# Side-chain replacements in a minibinder against a HicB-like antitoxin

The target is the HicB-like antitoxin of toxin-antitoxin system domain-containing protein from Candidatus Berkelbacteria.

Target sequence: MKKHYKYIIFIKPDLPEGYYVTVPALPGCFSSGKTVEEAIENAKEAIDLHLEVLEEQHQPIVEDSGSLIYGVEFQRPVGKR

Starting binder sequence: RNIRNVVNEAAYAEGPVQELLLKKLLEEFSSEEIERALEETEDVAVKVVGEEEVEEGIEKVREEMRRR

This is the structural model for those sequences.
């Protein structure tokens, strides 16, 4: 029997080339890549490694505790007017 | 295994995951491979955990390499 885990990741530009990814629930778990797709795939590998070790060590697997990702947009006056 | 993922956990994580992956890092990779991985991951690590934590983590790994 398998349990499915989901983790929120943050994908951030790493200028001038590429991206890095953080996994807030798993602080030692982060990655990078030259494309978004590569950075995500590398993040999945990092997460898989972390979970594999927790299982080998019989440790509780940390999950996101109902966290939400939310974007808020603002419009502010600029000096054009 | 991706050496960069192992290095990130060994240098910058905590607890049993850090302990096991530090041991595996030192068993499976040469000092040259580990130093290269530390260099390759340092920039991103600074952004994720901060300069102080990176300095401490790198020194921890280097100290263990000197002991093996």
């Amino acid at each position: 029997m398998k349990k499915h885990y989901k983790y929120i990741i943050f994908i951030k530009p790493d200028l001038p080339e590429g991206y890095y990814v953080t996994v807030p629930a798993l602080p030692g778990c982060f990655s990078s890549g030259k494309t978004v797709e590569e950075a995500i795939e590398n993040a999945k590998e990092a997460i898989d490694l972390h979970l594999e070790v927790l299982e080998e060590q019989h440790q509780p697997i940390v999950e996101d505790s109902g966290s939400l990702i939310y974007g808020v947009e603002f419009q502010r006056p600029v000096g054009k007017r | 295994r991706n050496i960069r993922n192992v290095v990130n956990e060994a240098a910058y994580a905590e607890g049993p995951v850090q302990e096991l992956l530090l041991k595996k890092l030192l068993e499976e990779f040469s000092s040259e491979e580990i130093e290269r991985a530390l260099e390759e991951t340092e920039d991103v690590a600074v952004k994720v955990v901060g300069e102080e934590e990176v300095e401490e983590g790198i020194e921890k790994v280097r100290e263990e390499m000197r002991r093996r």

All structures and binding outcomes below are computed from models of the complex, and none is measured.

## Step 1: N5→L/E9→D

With N5→L/E9→D introduced, predicted binding is about the same as for the starting design, which is the first baseline. In binder helix 1, L5 keeps the asparagine's contact with target A46 and also reaches S31 and E45. The shorter D9 preserves the hydrogen bond to target H50 and adds a backbone hydrogen bond with G28. Contacts elsewhere are both gained and lost, and neither replacement is kept.

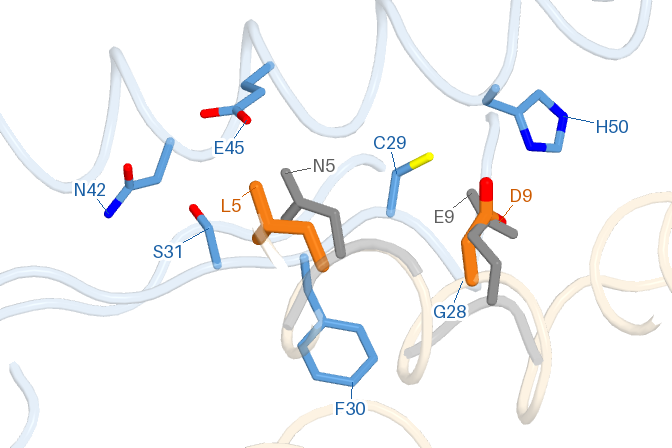
N5→L/E9→D near target G28, S31, E45 and H50, with old side chains gray, new ones orange and target residues blue. Each close-up shows one of several predicted models, with close polar atoms joined by dashes; a bond that most other predictions lack is treated as absent in the text.

## Step 2: E9→V

E9→V is predicted to reduce affinity. Valine still rests against target G28 and H50, but cannot form the glutamate's hydrogen bond to H50, and binder P16 loses touch with target Q59. The missing bond need not be the cause, since a side chain that branches so near the backbone may simply fit this spot poorly. The baseline is unchanged.

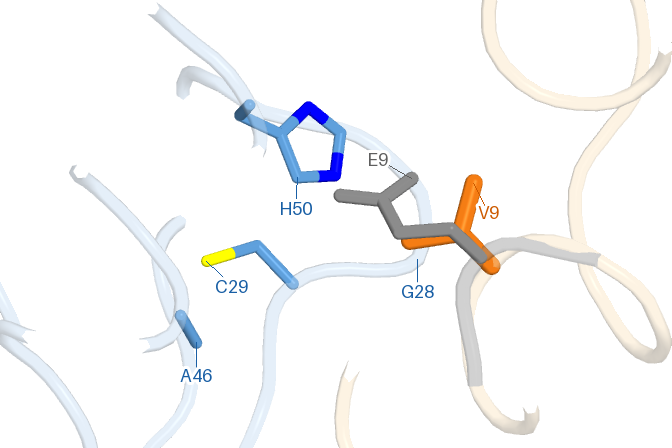
E9→V beside target G28, C29, A46 and H50.

## Step 3: E9→L/L21→F

Modelled target engagement falls below the baseline with E9→L/L21→F. Binder L9 touches target G28, C29 and H50 without a hydrogen bond. In helix 2, F21 retains the leucine's contacts with target L49 and V53 and adds H50. The wider nonpolar contact brings no net benefit, and this step cannot separate the effects of the two replacements. The pair is set aside.

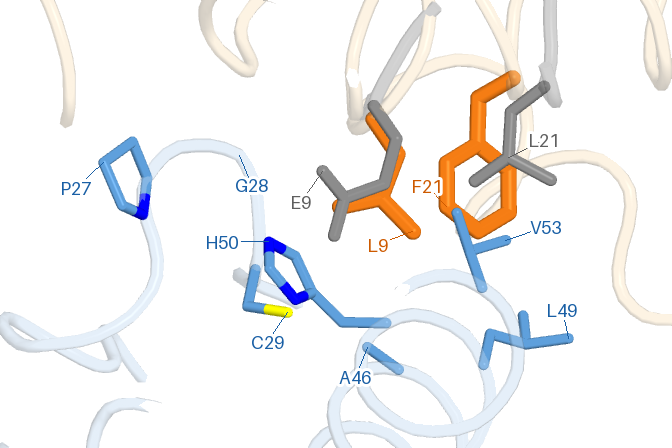
E9→L/L21→F with target G28, C29, L49, H50 and V53.

## Step 4: N5→V/V48→M

The N5→V/V48→M binder is computed to be looser than the baseline. V5 adds target N42 and E45 to the existing A46 contact, while M48 in helix 3 meets the same target residues as valine: Y20, T22 and F30. Binder N8 loses its hydrogen bond to the backbone of target F30. Either replacement could be disturbing the fit around F30, and neither is retained.

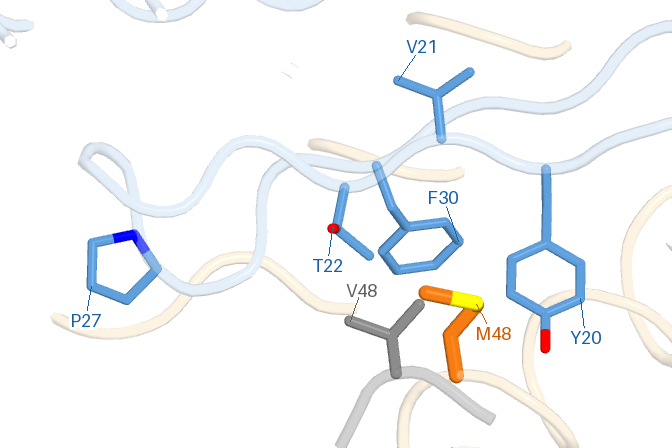
V48→M against target Y20, T22 and F30.

## Step 5: V17→L/V44→L

V17→L/V44→L is expected to loosen the complex. In binder helix 2, L17 contacts target H50, V53 and L54, as valine does. In helix 3, L44 stays on target Y20 and F30 and extends to S31. Both positions remain hydrophobic, which suggests a mismatch of size or shape at one or both. The baseline keeps its valines.

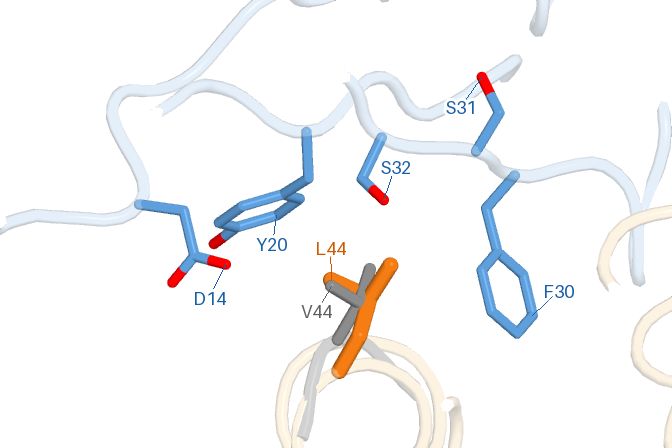
V44→L near target Y20, F30 and S31.

## Step 6: N5→D

The N5→D variant is predicted to bind more strongly than the baseline. Aspartate keeps the contact with target A46 but places a negative charge near target E45, normally an unfavorable arrangement. Elsewhere, binder R1 gains a salt bridge with target E56. That bridge may contribute, although the contacts of D5 itself do not explain the gain. N5→D is carried into the new baseline.

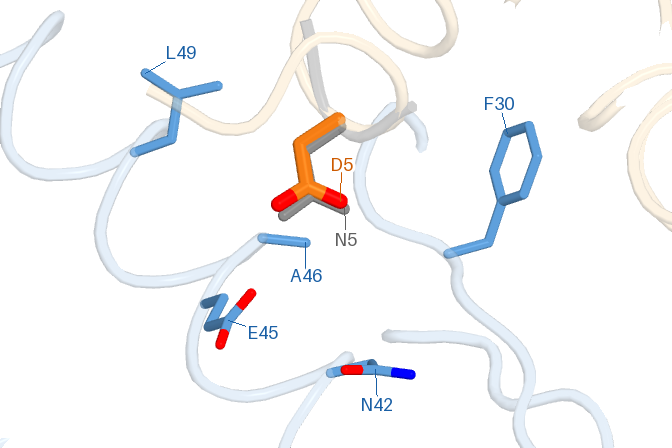
N5→D with target N42, E45, A46 and L49.

## Step 7: V17→M

If V17→M is introduced, the prediction is impaired binding. Methionine lies against target H50, V53 and L54, just as valine does, so the contacts alone offer no explanation. A long, flexible chain may suit this face of the target helix less well than a compact one, which would also be consistent with the leucine variant in step 5. V17 stays.

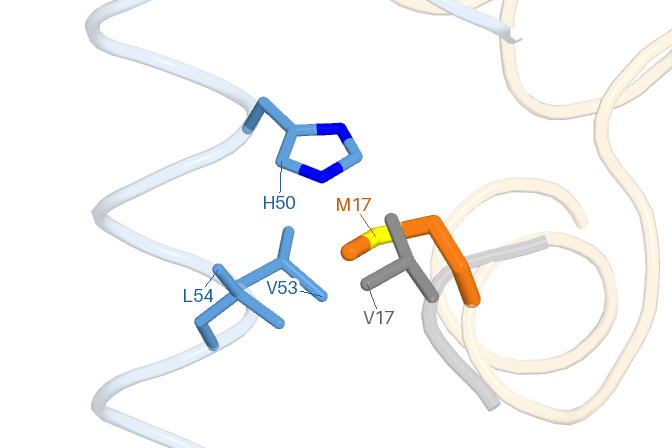
V17→M facing target H50, V53 and L54.

## Step 8: K47→A

In the modelled complex, K47→A is an affinity-reducing replacement. Lysine in binder helix 3 forms a salt bridge with target D14 and leans on Y20, both in strands. Alanine retains the Y20 contact but has no charge to pair with D14. With no other contact changing, the lost salt bridge is the likely cause, and K47 is retained.

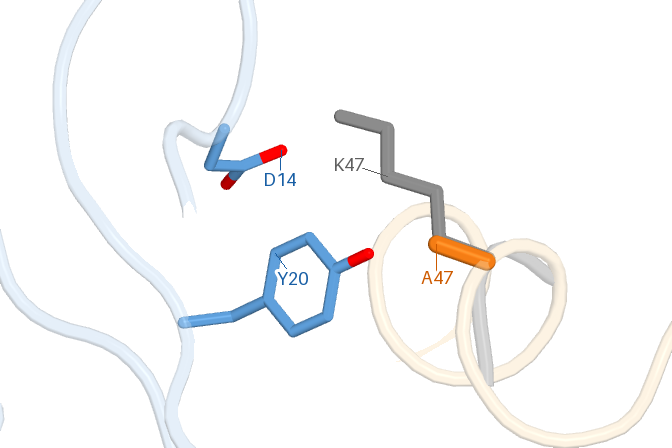
K47→A next to target D14 and Y20.

## Step 9: L21→G

L21→G lowers predicted engagement relative to the baseline. Leucine covers target L49 and V53, whereas glycine makes no lasting contact with the target. Other contacts shift too, and binder R1 loses its salt bridge with target E56. Removing the side chain probably uncovers a hydrophobic patch, and glycine may also destabilize helix 2. The replacement is dropped.

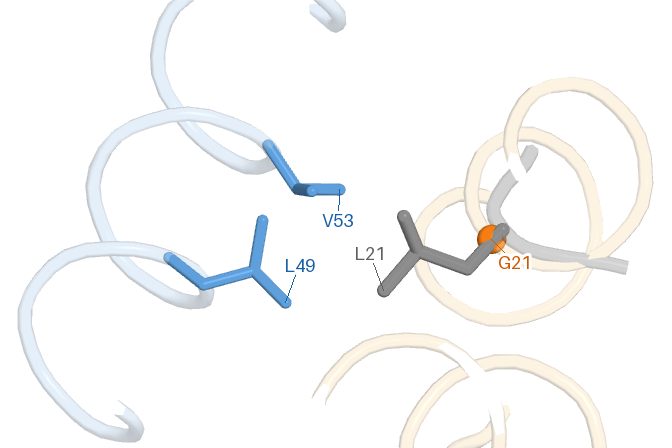
L21→G opposite target L49 and V53.

## Step 10: N2→E/E9→R

The N2→E/E9→R binder is computed to be far looser than the baseline. Beforehand, binder loop residue N2 only grazes target E45, while E9 touches target G28 and hydrogen-bonds to H50. The variant cannot be placed reliably on the target, so its contacts are unknown. Arginine may be too bulky beside G28, or the new glutamate may repel E45. Neither is kept.

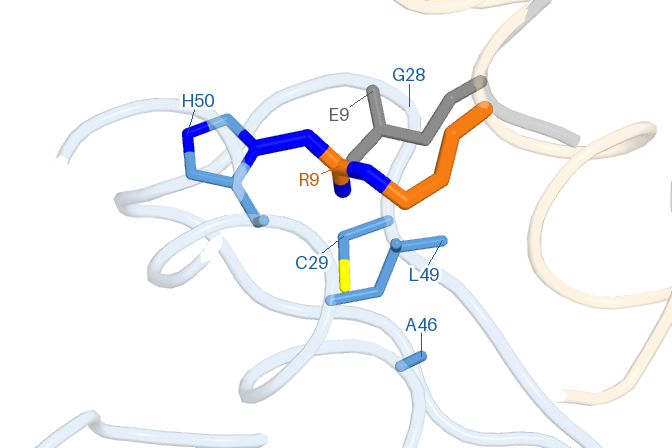
E9→R near target G28, C29, L49 and H50.

## Step 11: V17→A

V17→A is expected to weaken binding greatly. Valine sits against target H50, V53 and L54, and with alanine the model finds no dependable bound arrangement. Alanine is presumably too small to fill this largely nonpolar site. Taken with the methionine result, this suggests a narrow size preference at binder position 17, which remains valine.

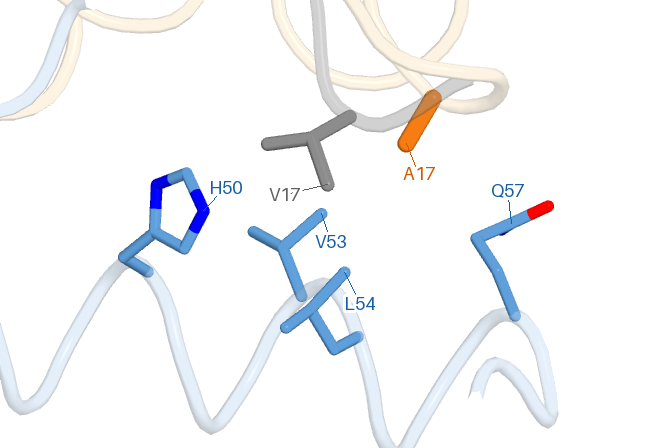
V17→A with target H50, V53, L54 and Q57.

## Step 12: V48→G

The V48→G variant is predicted to bind much less strongly than the baseline. Binder V48 spans target Y20, T22 and F30 on the strand surface, while the glycine variant has no well-defined binding position. Loss of hydrophobic packing against the two aromatic rings is a plausible cause, perhaps compounded by a more flexible helix 3. V48 stays.

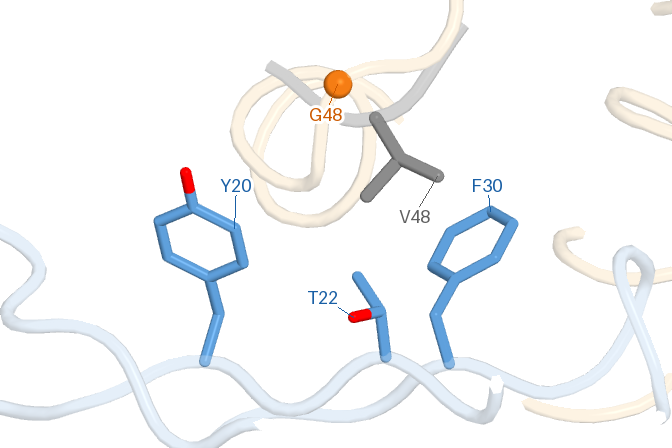
V48→G, laid onto the baseline pose, with target Y20, T22 and F30.

## Step 13: E9→A

With E9→A introduced, the prediction is improved binding. Alanine gives up the hydrogen bond to target H50 and only brushes G28 and H50. Binder R1 trades its salt bridge with target E56 for one with D48, and binder V17 loses contact with target H50.

The hydrogen bond is evidently dispensable. A small, helix-favoring residue may avoid both the cost of burying a charge and the bulk of valine, leucine or arginine. E9→A joins N5→D in the baseline.

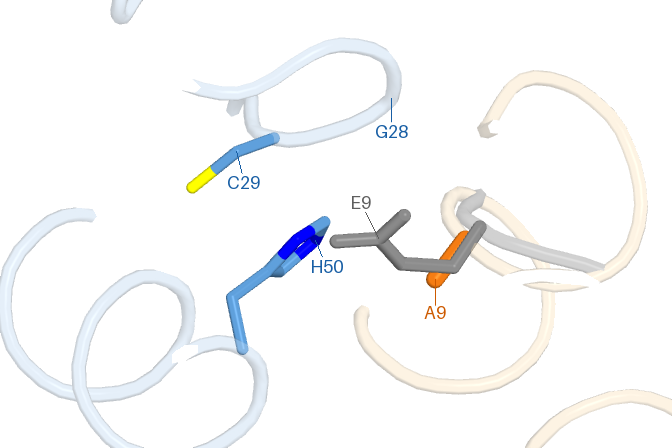
E9→A beside target G28, C29 and H50.

## Step 14: Y12→E/D43→Y

Y12→E/D43→Y sharply reduces predicted affinity. In the baseline, binder Y12 rests on target F30, and binder D43 lies near the like-charged target D14. The variant yields no trustworthy complex, even though it removes that charge pairing. Exchanging an aromatic ring for a carboxylate beside F30 may be responsible, but an effect of the bulky Y43 cannot be excluded. Both are discarded.

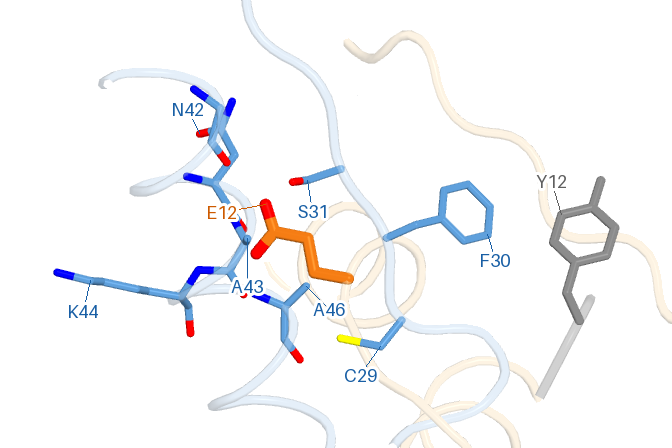
Y12→E, laid onto the baseline pose, near target C29, F30 and S31.

## Step 15: L20→D/L21→F

Modelled engagement rises above the baseline with L20→D/L21→F. Binder D20 keeps the contact with target Q57 but leaves V53, while F21 adds target H50 to L49 and V53. Binder V6, A9 and E14 gain contacts with target L49, H50 and P27, respectively. Binder P16 parts from target Q59, and binder V17 from target V53.

The ring may cover the target helix more fully, with aspartate suiting the polar edge at Q57. Neither replacement is tested alone, however, and F21 also appears in the unfavorable pair of step 3. Both enter the baseline.

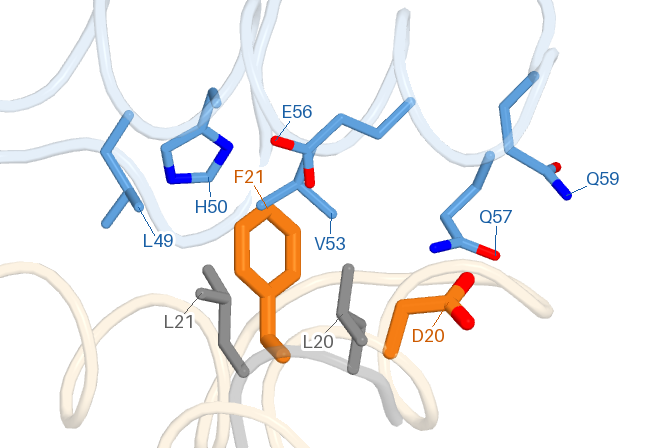
L20→D/L21→F along target L49, H50, V53 and Q57.

## Step 16: D5→H/K47→E

The D5→H/K47→E binder is computed to be much looser than the baseline. H5 removes the like-charge pairing with target E45 and hydrogen-bonds to both E45 and the backbone of N42. Binder E47 still touches target Y20 but loses the salt bridge to D14, and binder F21 loses target L49. In light of step 8, the charge reversal is the likelier cause, though it is not isolated here. The baseline stands.

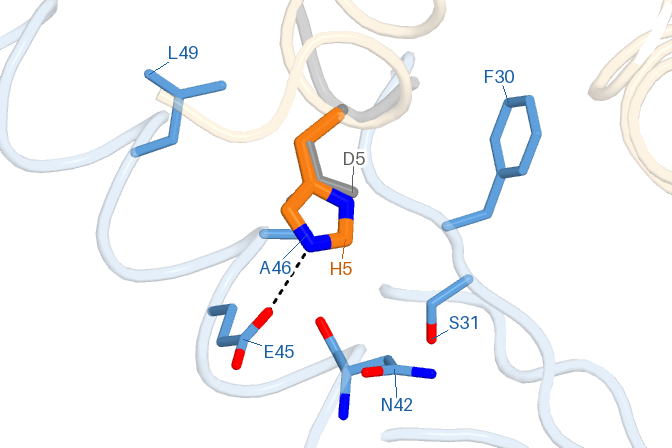
D5→H with target N42, E45 and A46.

## Step 17: D20→P

D20→P is expected to give a looser complex than the baseline. Proline keeps the aspartate's contact with target Q57 and adds V53, so lost packing does not account for the result. Because proline lacks a backbone amide hydrogen, it may distort binder helix 2 between V17 and F21. D20 is retained.

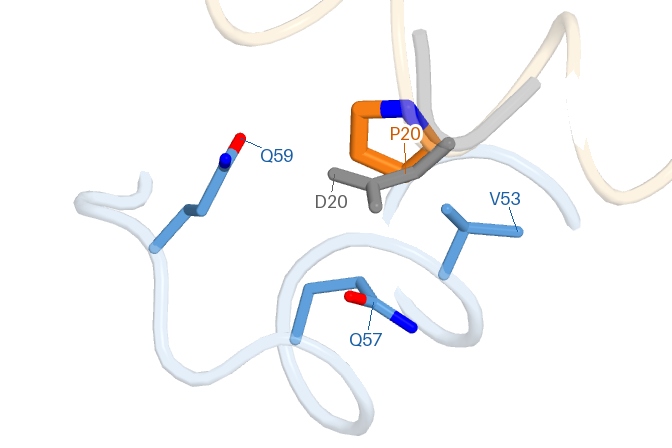
D20→P near target V53, Q57 and Q59.

## Step 18: V44→I/A45→K

The V44→I/A45→K variant is predicted to bind far less strongly than the baseline. Binder V44 contacts target Y20 and F30, and A45 also meets F30, but after replacement the binder's position is too uncertain to assign contacts. Both new side chains are larger, and lysine brings a charge to a nonpolar patch. Either could disrupt close packing, and neither is kept.

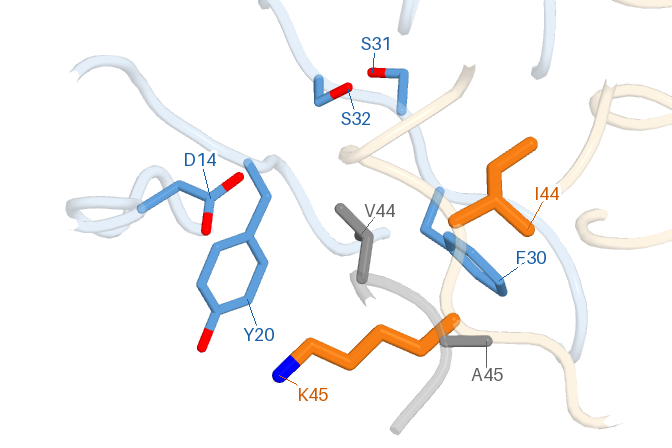
V44→I/A45→K, laid onto the baseline pose, with target D14, Y20 and F30.

## Final design and target preferences

The best design carries N5→D/E9→A/L20→D/L21→F. Its predicted binding is far better than that of the starting design, and its interface is modelled with confidence.

Final binder sequence: RNIRDVVNAAAYAEGPVQEDFLKKLLEEFSSEEIERALEETEDVAVKVVGEEEVEEGIEKVREEMRRR

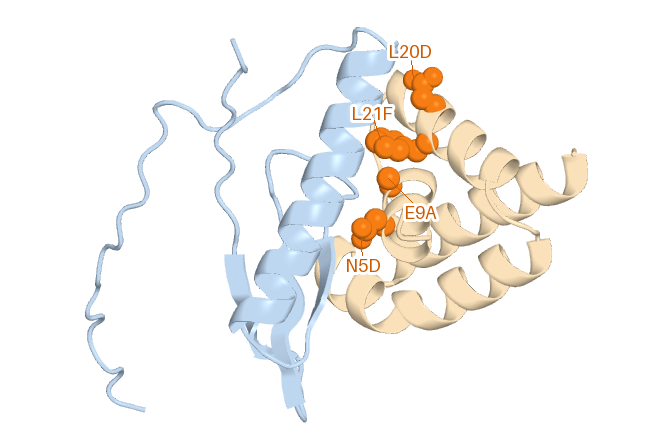
The final complex, with the target pale blue, the binder pale orange and the side chains that differ from the start as orange spheres.

On the target strands around Y20, T22 and F30, the predictions favor compact nonpolar residues at binder positions 44, 45 and 48, with a positive K47 paired to target D14. Single replacements support V48 and K47. The evidence for V44, A45 and the aromatic Y12, which also meets target F30, comes only from paired replacements.

Along the target helix bearing L49, H50, V53 and L54, they favor valine at binder position 17 and a large hydrophobic residue at 21, with F21 and D20 the best combination tried. In binder helix 1, they favor a small alanine at position 9 and aspartate at 5, the latter despite nearby target E45. Binder R1 forms a salt bridge with target E52 in both the starting and final designs, but its contribution is untested.

The predictions argue against glycine at binder position 21 or 48, a smaller or longer side chain at 17, proline at 20, and loss of the positive charge at 47. Valine at 9 is also disfavored, as are, less certainly, leucine or arginine there and new charges beside target F30. Extra contacts or hydrogen bonds alone do not reliably improve predicted binding to this target.